# Tuning a minibinder against a DUF3791 protein

The target is a DUF3791 domain-containing protein from the FCB group.

Target sequence: MTDASKQILKSAKCARVIACISDMFHVSLQEATDIYYESETADLIDDGVADLHCRSDKYLATEIWAEYTEKTRSEN

Starting binder: GEDFDIEELVKRVVEELKEKEGIEDPWSEEEVIELAAAGKVMLEVLRRKGMHPTEEEFFELIYKQFKYMARKRQRRRRRERESQ

Structure prediction before any mutation:
Amino acid sequence: MTDASKQILKSAKCARVIACISDMFHVSLQEATDIYYESETADLIDDGVADLHCRSDKYLATEIWAEYTEKTRSEN
Amino acid sequence: GEDFDIEELVKRVVEELKEKEGIEDPWSEEEVIELAAAGKVMLEVLRRKGMHPTEEEFFELIYKQFKYMARKRQRRRRRERESQ
């Protein structure tokens, strides 16, 4: 599989997960994008660690949101 | 309906990344075409989920994605130089 094909699949998955964050947790698309890329989970998905890239969009959105809320609570 | 010129928007993102983020490793012409294809897929995904970003909103989304890609690419290359 070419690098270009892999990136297109990753971009599609990324967009789906970001959309799930926005919809499930009622944040703007821009906020969901920031939350996604500030997460450590996004790196793991991109690298395919523990088959995370194969998990459902809703599962991953939930994991990323939990990470975000934990960081926010720790900083306050 | 908003019909974005995705190719032009991607080119603007690439140029802004070079100017604002100081990215040393510009994408080739072929790679920019591939980035445009990825952007089109992302917009299609969002629209299928009932989301209708403005051009500005979509610009910000792909800017952040391409920035992430570029920085991850730079980190990989830096590690390779240090291991030699």
């Amino acid at each position: 599989m070419t690098d270009a094909s892999k990136q297109i699949l990753k971009s599609a998955k990324c967009a789906r997960v970001i959309a799930c964050i926005s919809d499930m947790f009622h944040v703007s698309l821009q906020e969901a994008t920031d939350i996604y890329y500030e997460s450590e989970t996004a790196d793991l998905i991109d690298d395919g660690v523990a088959d995370l890239h194969c998990r459902s969009d809703k599962y991953l959105a939930t994991e990323i949101w939990a990470e975000y809320t934990e960081k926010t609570r720790s900083e306050n | 309906g908003e019909d974005f010129d995705i190719e032009e928007l991607v080119k603007r993102v690439v140029e802004e990344l070079k100017e604002k983020e100081g990215i040393e490793d510009p994408w080739s012409e072929e790679e920019v075409i591939e980035l445009a294809a990825a952007g089109k897929v992302m917009l299609e995904v969002l629209r299928r989920k009932g989301m209708h970003p403005t051009e500005e909103e979509f610009f910000e989304l792909i800017y952040k994605q391409f920035k992430y890609m570029a920085r991850k690419r730079q980190r990989r290359r830096r590690r390779e130089r240090e291991s030699q």

All structures and rankings here are computed predictions, and none has been checked by experiment.

## The binder's second helix and its neighbors

The first mutant, E34D, ranks about level with the starting design. The shorter acid rests against the target's Ala4 just as glutamate does, so the starting design remains the template.

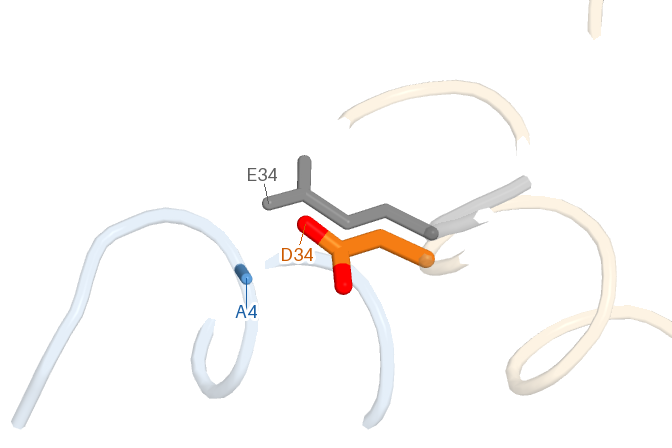
E34D beside the target's Ala4, with the old side chain in gray, the new one in orange and target residues in blue. These views use one predicted model apiece and draw its polar contacts as dashes; a bond that most other predictions lack is treated as absent in the text.

Pairing M42F with L61E also leaves the ranking essentially unchanged. On helix 2, Phe42 gives up the target's Ser11, keeps Ala15 and reaches Cys14 and Ile18. On helix 3, Glu61 stays against the target's Leu29 and hydrogen bonds to Thr33. Burying a charge beside a leucine may offset these gains, and neither mutation is kept.

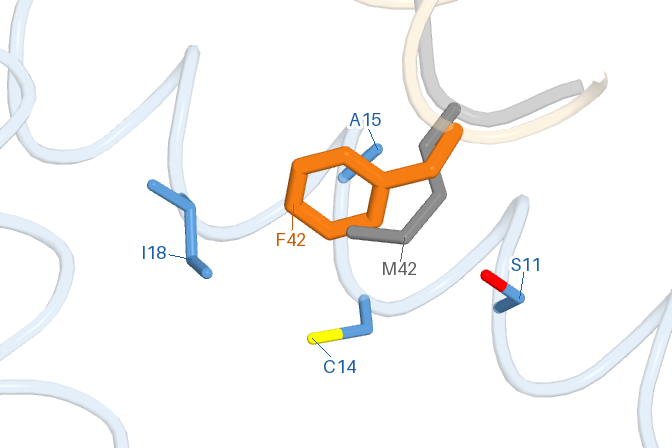
M42F with the target's Ser11, Cys14, Ala15 and Ile18.

A38G ranks higher and becomes the template. Alanine grazes the target's Ile8 and Ser11, and glycine only Ser11. Removing the methyl group may let the helices settle together differently: the binder's Ala37 now meets the target's Ile8, and its Gln65 switches hydrogen bond partners from Ser11 to Tyr37. The binder's Met69, meanwhile, loses its hold on Gln7.

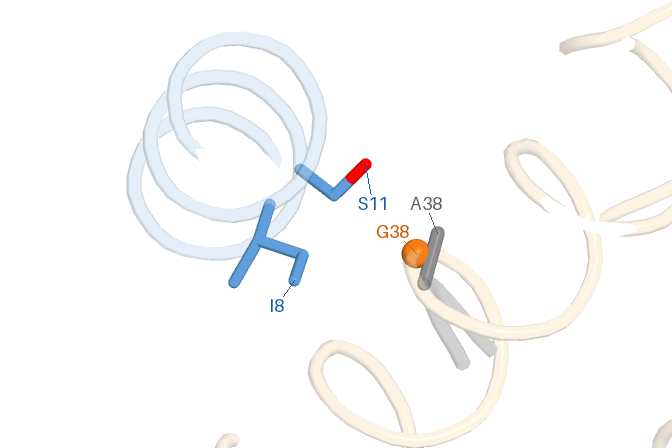
A38G next to the target's Ile8 and Ser11.

With E60Q, the ranking holds steady. Glutamate and glutamine alike only skim the target's Gln30 in this template, so the charge seems to matter little.

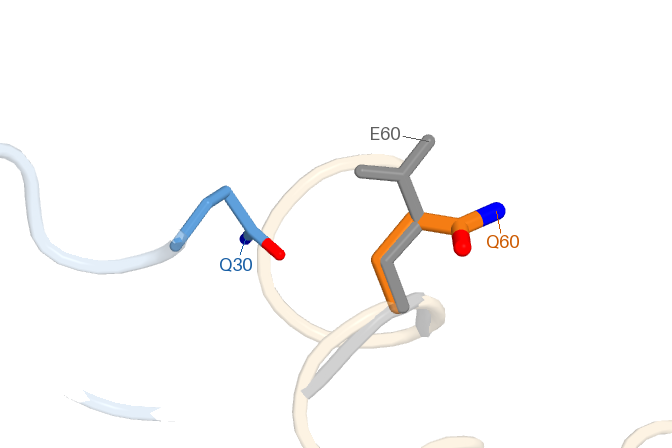
E60Q near the target's Gln30.

M42T makes no real difference either. The smaller threonine keeps the target's Ala15 but loses Ser11, suggesting that methionine's full reach is dispensable. The template keeps Met42.

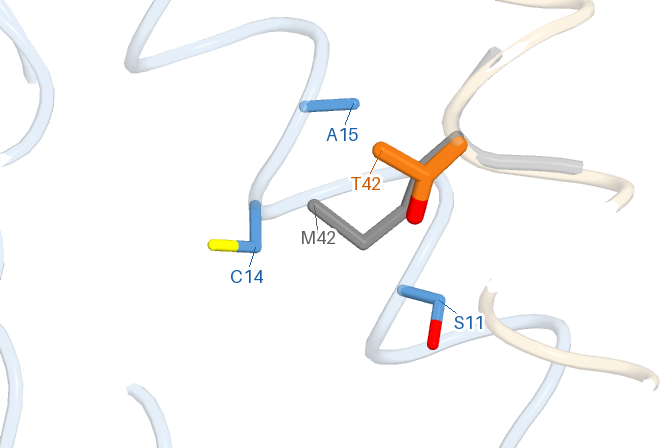
M42T with the target's Ser11, Cys14 and Ala15.

## Around the target's Tyr37 and Leu29

The Y68I mutant ranks far lower. The binder's Tyr68 lies against the target's Tyr37 and hydrogen bonds to Asp43. Isoleucine still touches the ring but has no hydroxyl to offer the acid. The binder's Val41 and Leu61 also lose their contacts with Ile8 and Leu29, so the tyrosine may steady the whole interface.

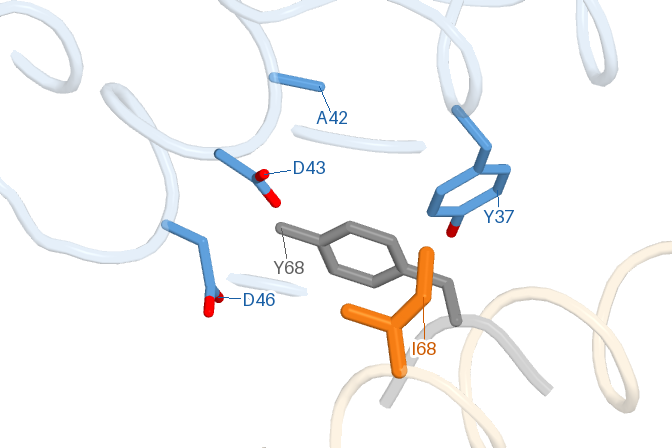
Y68I among the target's Tyr37, Ala42, Asp43 and Asp46.

Together, L46F and L61I rank higher, and both enter the template. Where Leu46 reaches only the target's Leu29, phenylalanine spreads across Ala15, Ile18, Ala19 and Leu29, a nonpolar patch well suited to a broad ring. Ile61 keeps leucine's contact with Leu29, and the binder's Met51 joins it there. Fuller coverage of the patch is a plausible cause, though this mutant cannot separate the two changes.

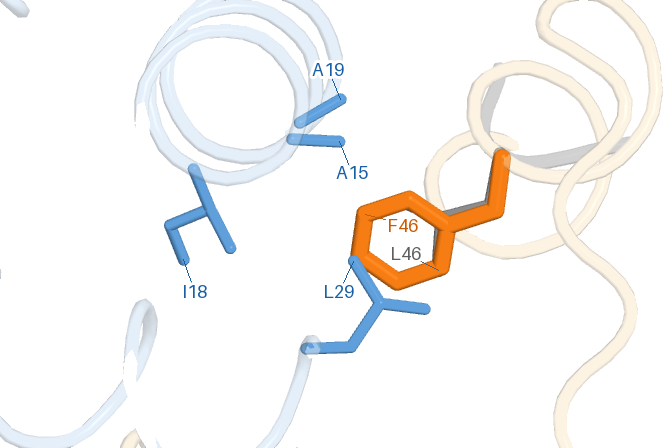
L46F with the target's Ala15, Ile18, Ala19 and Leu29.

Combining G38A and Y68V lowers the ranking. Ala38 restores the light touch on the target's Ile8, while Val68 retains Tyr37 but loses both packing and hydrogen bonding with Asp43. The binder's Lys72 also lets go of that aspartate's backbone. Either mutation could contribute, given the earlier results at both positions.

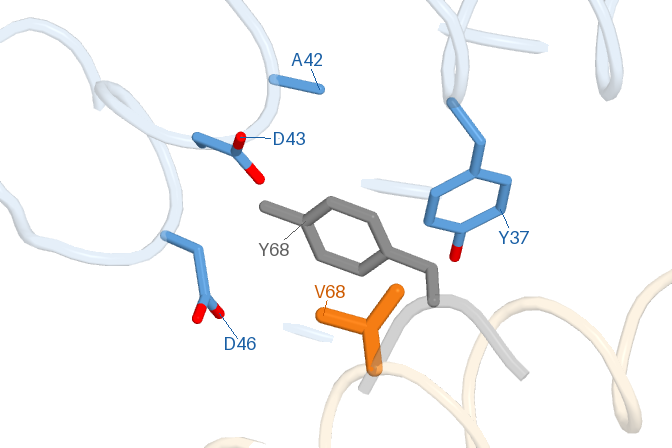
Y68V among the target's Tyr37, Ala42, Asp43 and Asp46.

K64N ranks below the template. The binder's Lys64 runs along the target's Thr33 and Asp34 and forms a salt bridge with the latter. Asparagine keeps Thr33 and hydrogen bonds to Asp34, but a short, neutral amide is apparently a poor substitute for the charge pair.

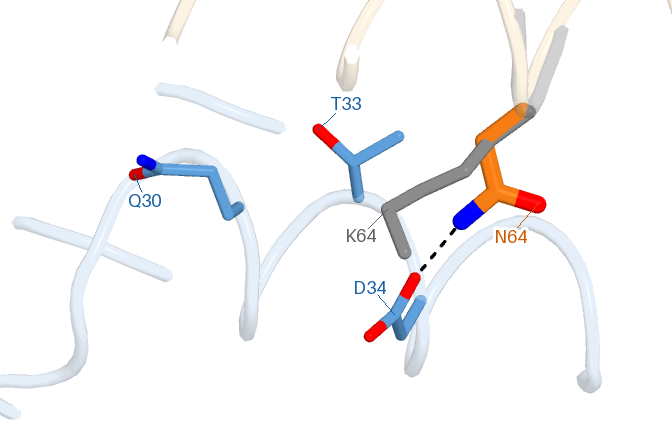
K64N beside the target's Gln30, Thr33 and Asp34.

F46Y with I61L comes out about even and is not adopted. Tyrosine covers the same target patch as phenylalanine, and Leu61 adds the target's Gln30 and Thr33 to Leu29, while the binder's Gln65 loses its hydrogen bond to Tyr37. Holding rank with leucine back at 61 hints that the ring at 46 drove the earlier gain.

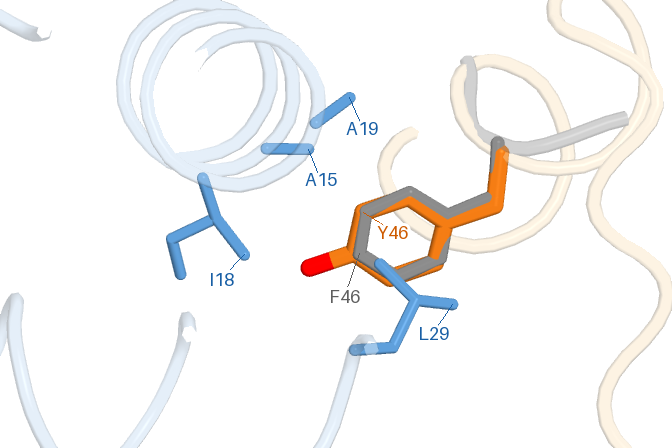
F46Y with the target's Ala15, Ile18, Ala19 and Leu29.

The ranking falls for E57Q plus K64G. Gln57 gives up glutamate's contact with the target's Gln30. Gly64 loses Thr33 and the Asp34 salt bridge, merely brushing Tyr37. The missing lysine fits the K64N result, although glycine's tendency to loosen helices or the change at 57 could share the blame.

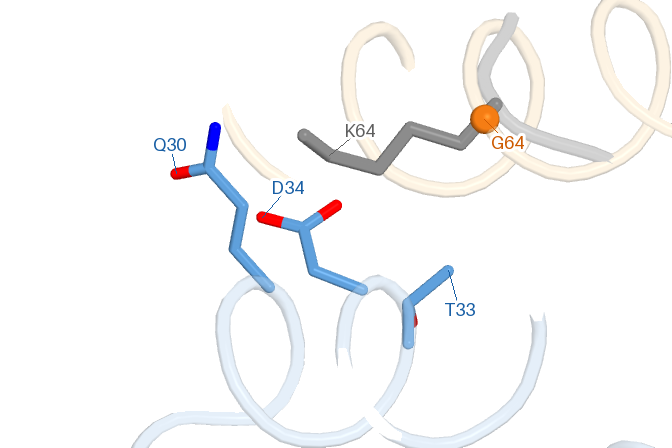
K64G beside the target's Gln30, Thr33 and Asp34.

## The target's N-terminal end and the binder's edges

E34T moves the design up the ranking and joins the template. Glutamate here sits against the target's Asp3 and Ala4, whereas threonine contacts Ala4 and Gln7. Taking a negative charge away from Asp3 may help, which would fit the lack of gain from the still acidic E34D. Farther off, the binder's Lys64 picks up a hydrogen bond to the backbone of the target's Gln30.

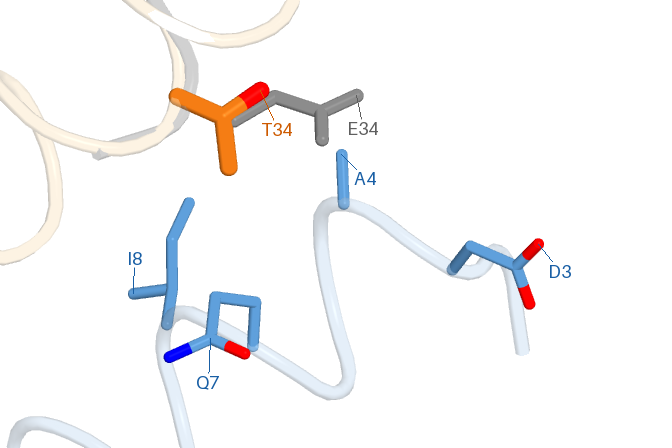
E34T with the target's Asp3, Ala4, Gln7 and Ile8.

M69L ranks much like the template, so methionine stays. Both side chains only graze the target's Gln7, and leucine's extra brush with Asp46 seems too light to count.

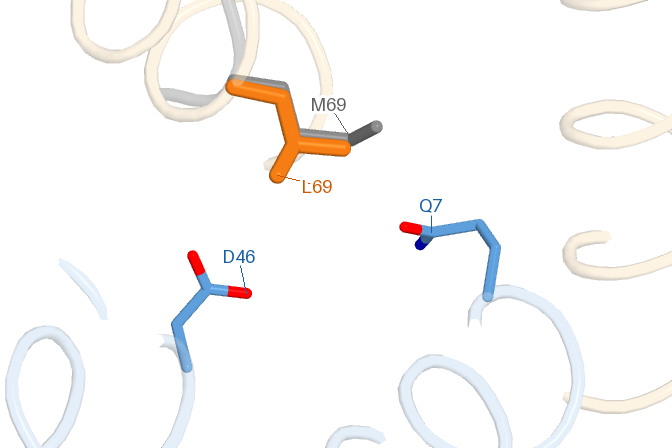
M69L near the target's Gln7 and Asp46.

R47Y has no appreciable effect on the ranking. Neither side chain makes lasting contact with the target, which probably explains why so different a residue is tolerated.

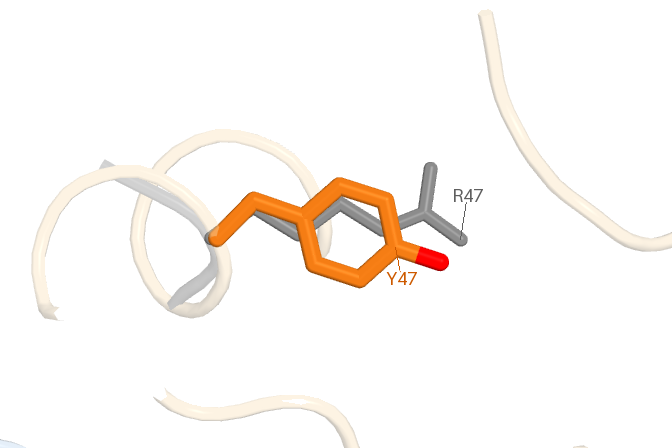
R47Y, with no target residue close enough to draw.

## Along the target's Ala12 to Tyr37 stretch

A mutant carrying K49L and K64Q ranks lower. Leu49 has a looser hold on the target's Ala19 than lysine does. Gln64 loses the Asp34 salt bridge and the Gln30 backbone hydrogen bond, leaving faint contacts with Thr33, Asp34 and Tyr37. Again, a drop accompanies the loss of Lys64, though position 49 may play a part.

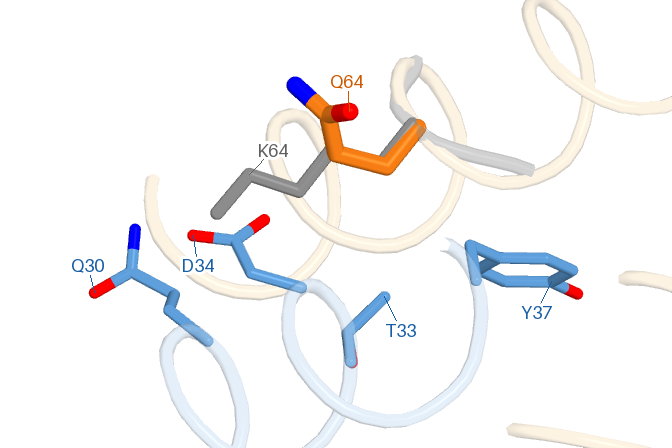
K64Q with the target's Gln30, Thr33, Asp34 and Tyr37.

E60M neither raises nor lowers the rank. Methionine skims the target's Gln30 as glutamate does, and the binder's Glu57 and Lys64 simply rearrange their contacts with that residue. Position 60 appears indifferent to charge and polarity.

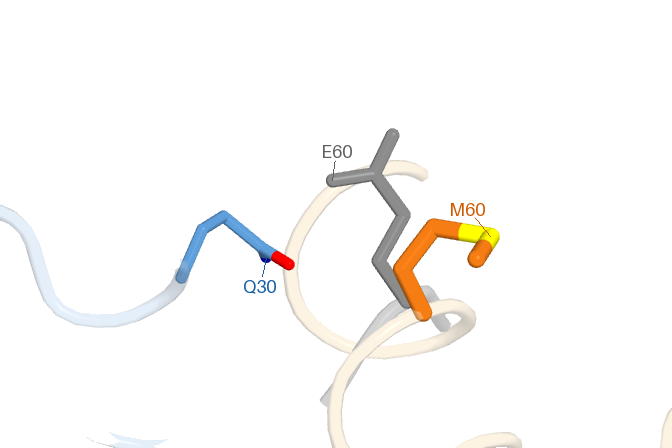
E60M near the target's Gln30.

Q65H lands about level with the template. Histidine preserves glutamine's packing and hydrogen bond with the target's Tyr37, touches Cys14 and hydrogen bonds to Ser11, while the binder's Lys64 loses its bond to the Gln30 backbone. The contacts do not clearly explain why the richer network brings no gain, and Gln65 stays.

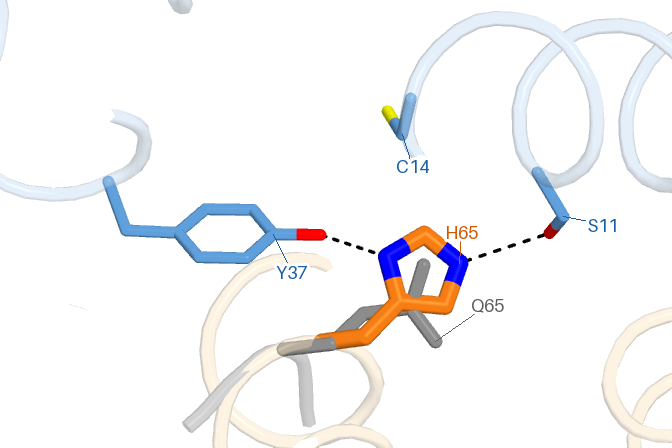
Q65H with the target's Ser11, Cys14 and Tyr37.

For V45Q, the ranking is again roughly the same. The longer glutamine keeps valine's contacts with the target's Ala15 and Arg16 and adds Ala12. This spot seems to accept a polar side chain without rewarding it, and valine is retained.

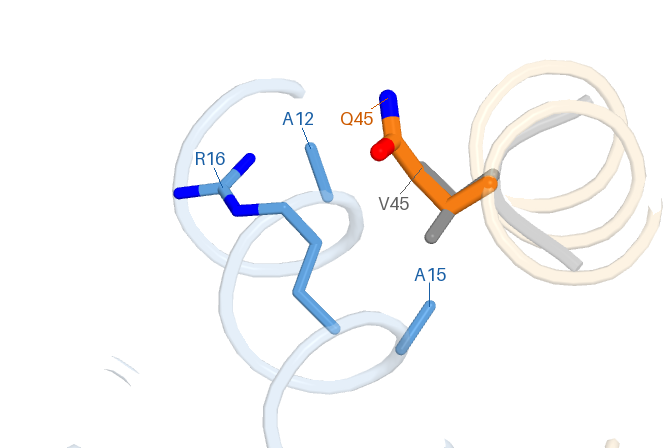
V45Q beside the target's Ala12, Ala15 and Arg16.

## What the target favors

The best design carries E34T, A38G, L46F and L61I. It ranks far above the starting binder, and its interface is predicted with confidence.

Final binder: GEDFDIEELVKRVVEELKEKEGIEDPWSEEEVITLAAGGKVMLEVFRRKGMHPTEEEFFEIIYKQFKYMARKRQRRRRRERESQ

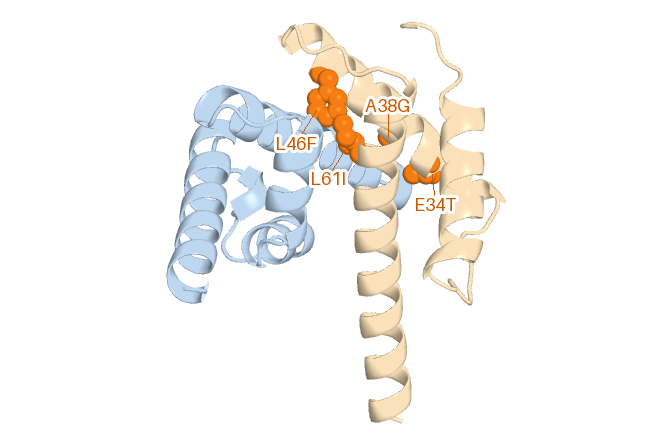
The whole final complex, with the target in pale blue, the binder in pale orange and side chains that differ from the start as orange spheres.

On the binder's second helix, the predictions favor an aromatic ring at 46, covering the target's Ala15, Ile18, Ala19 and Leu29. Met51, Pro53 and an aliphatic residue at 61 complete the nonpolar cluster around Leu29. Toward the target's N-terminus, they prefer glycine to alanine at binder position 38, and a small, neutral threonine to an acid at 34.

On the third helix, they favor side chains that complement the target's aspartates. Lys64 pairs with Asp34, Tyr68 lies against the target's Tyr37 while hydrogen bonding to Asp43, and Lys72 and Arg75, neither of them mutated here, form salt bridges in the cluster of Asp43, Asp46 and Asp47.

Binder positions 42, 45, 47, 60, 65 and 69 tolerate the substitutions tried, and extra contacts alone do not secure a higher rank. The changes to avoid, on these predictions, are a neutral residue in place of Lys64 and, above all, a branched aliphatic residue in place of Tyr68.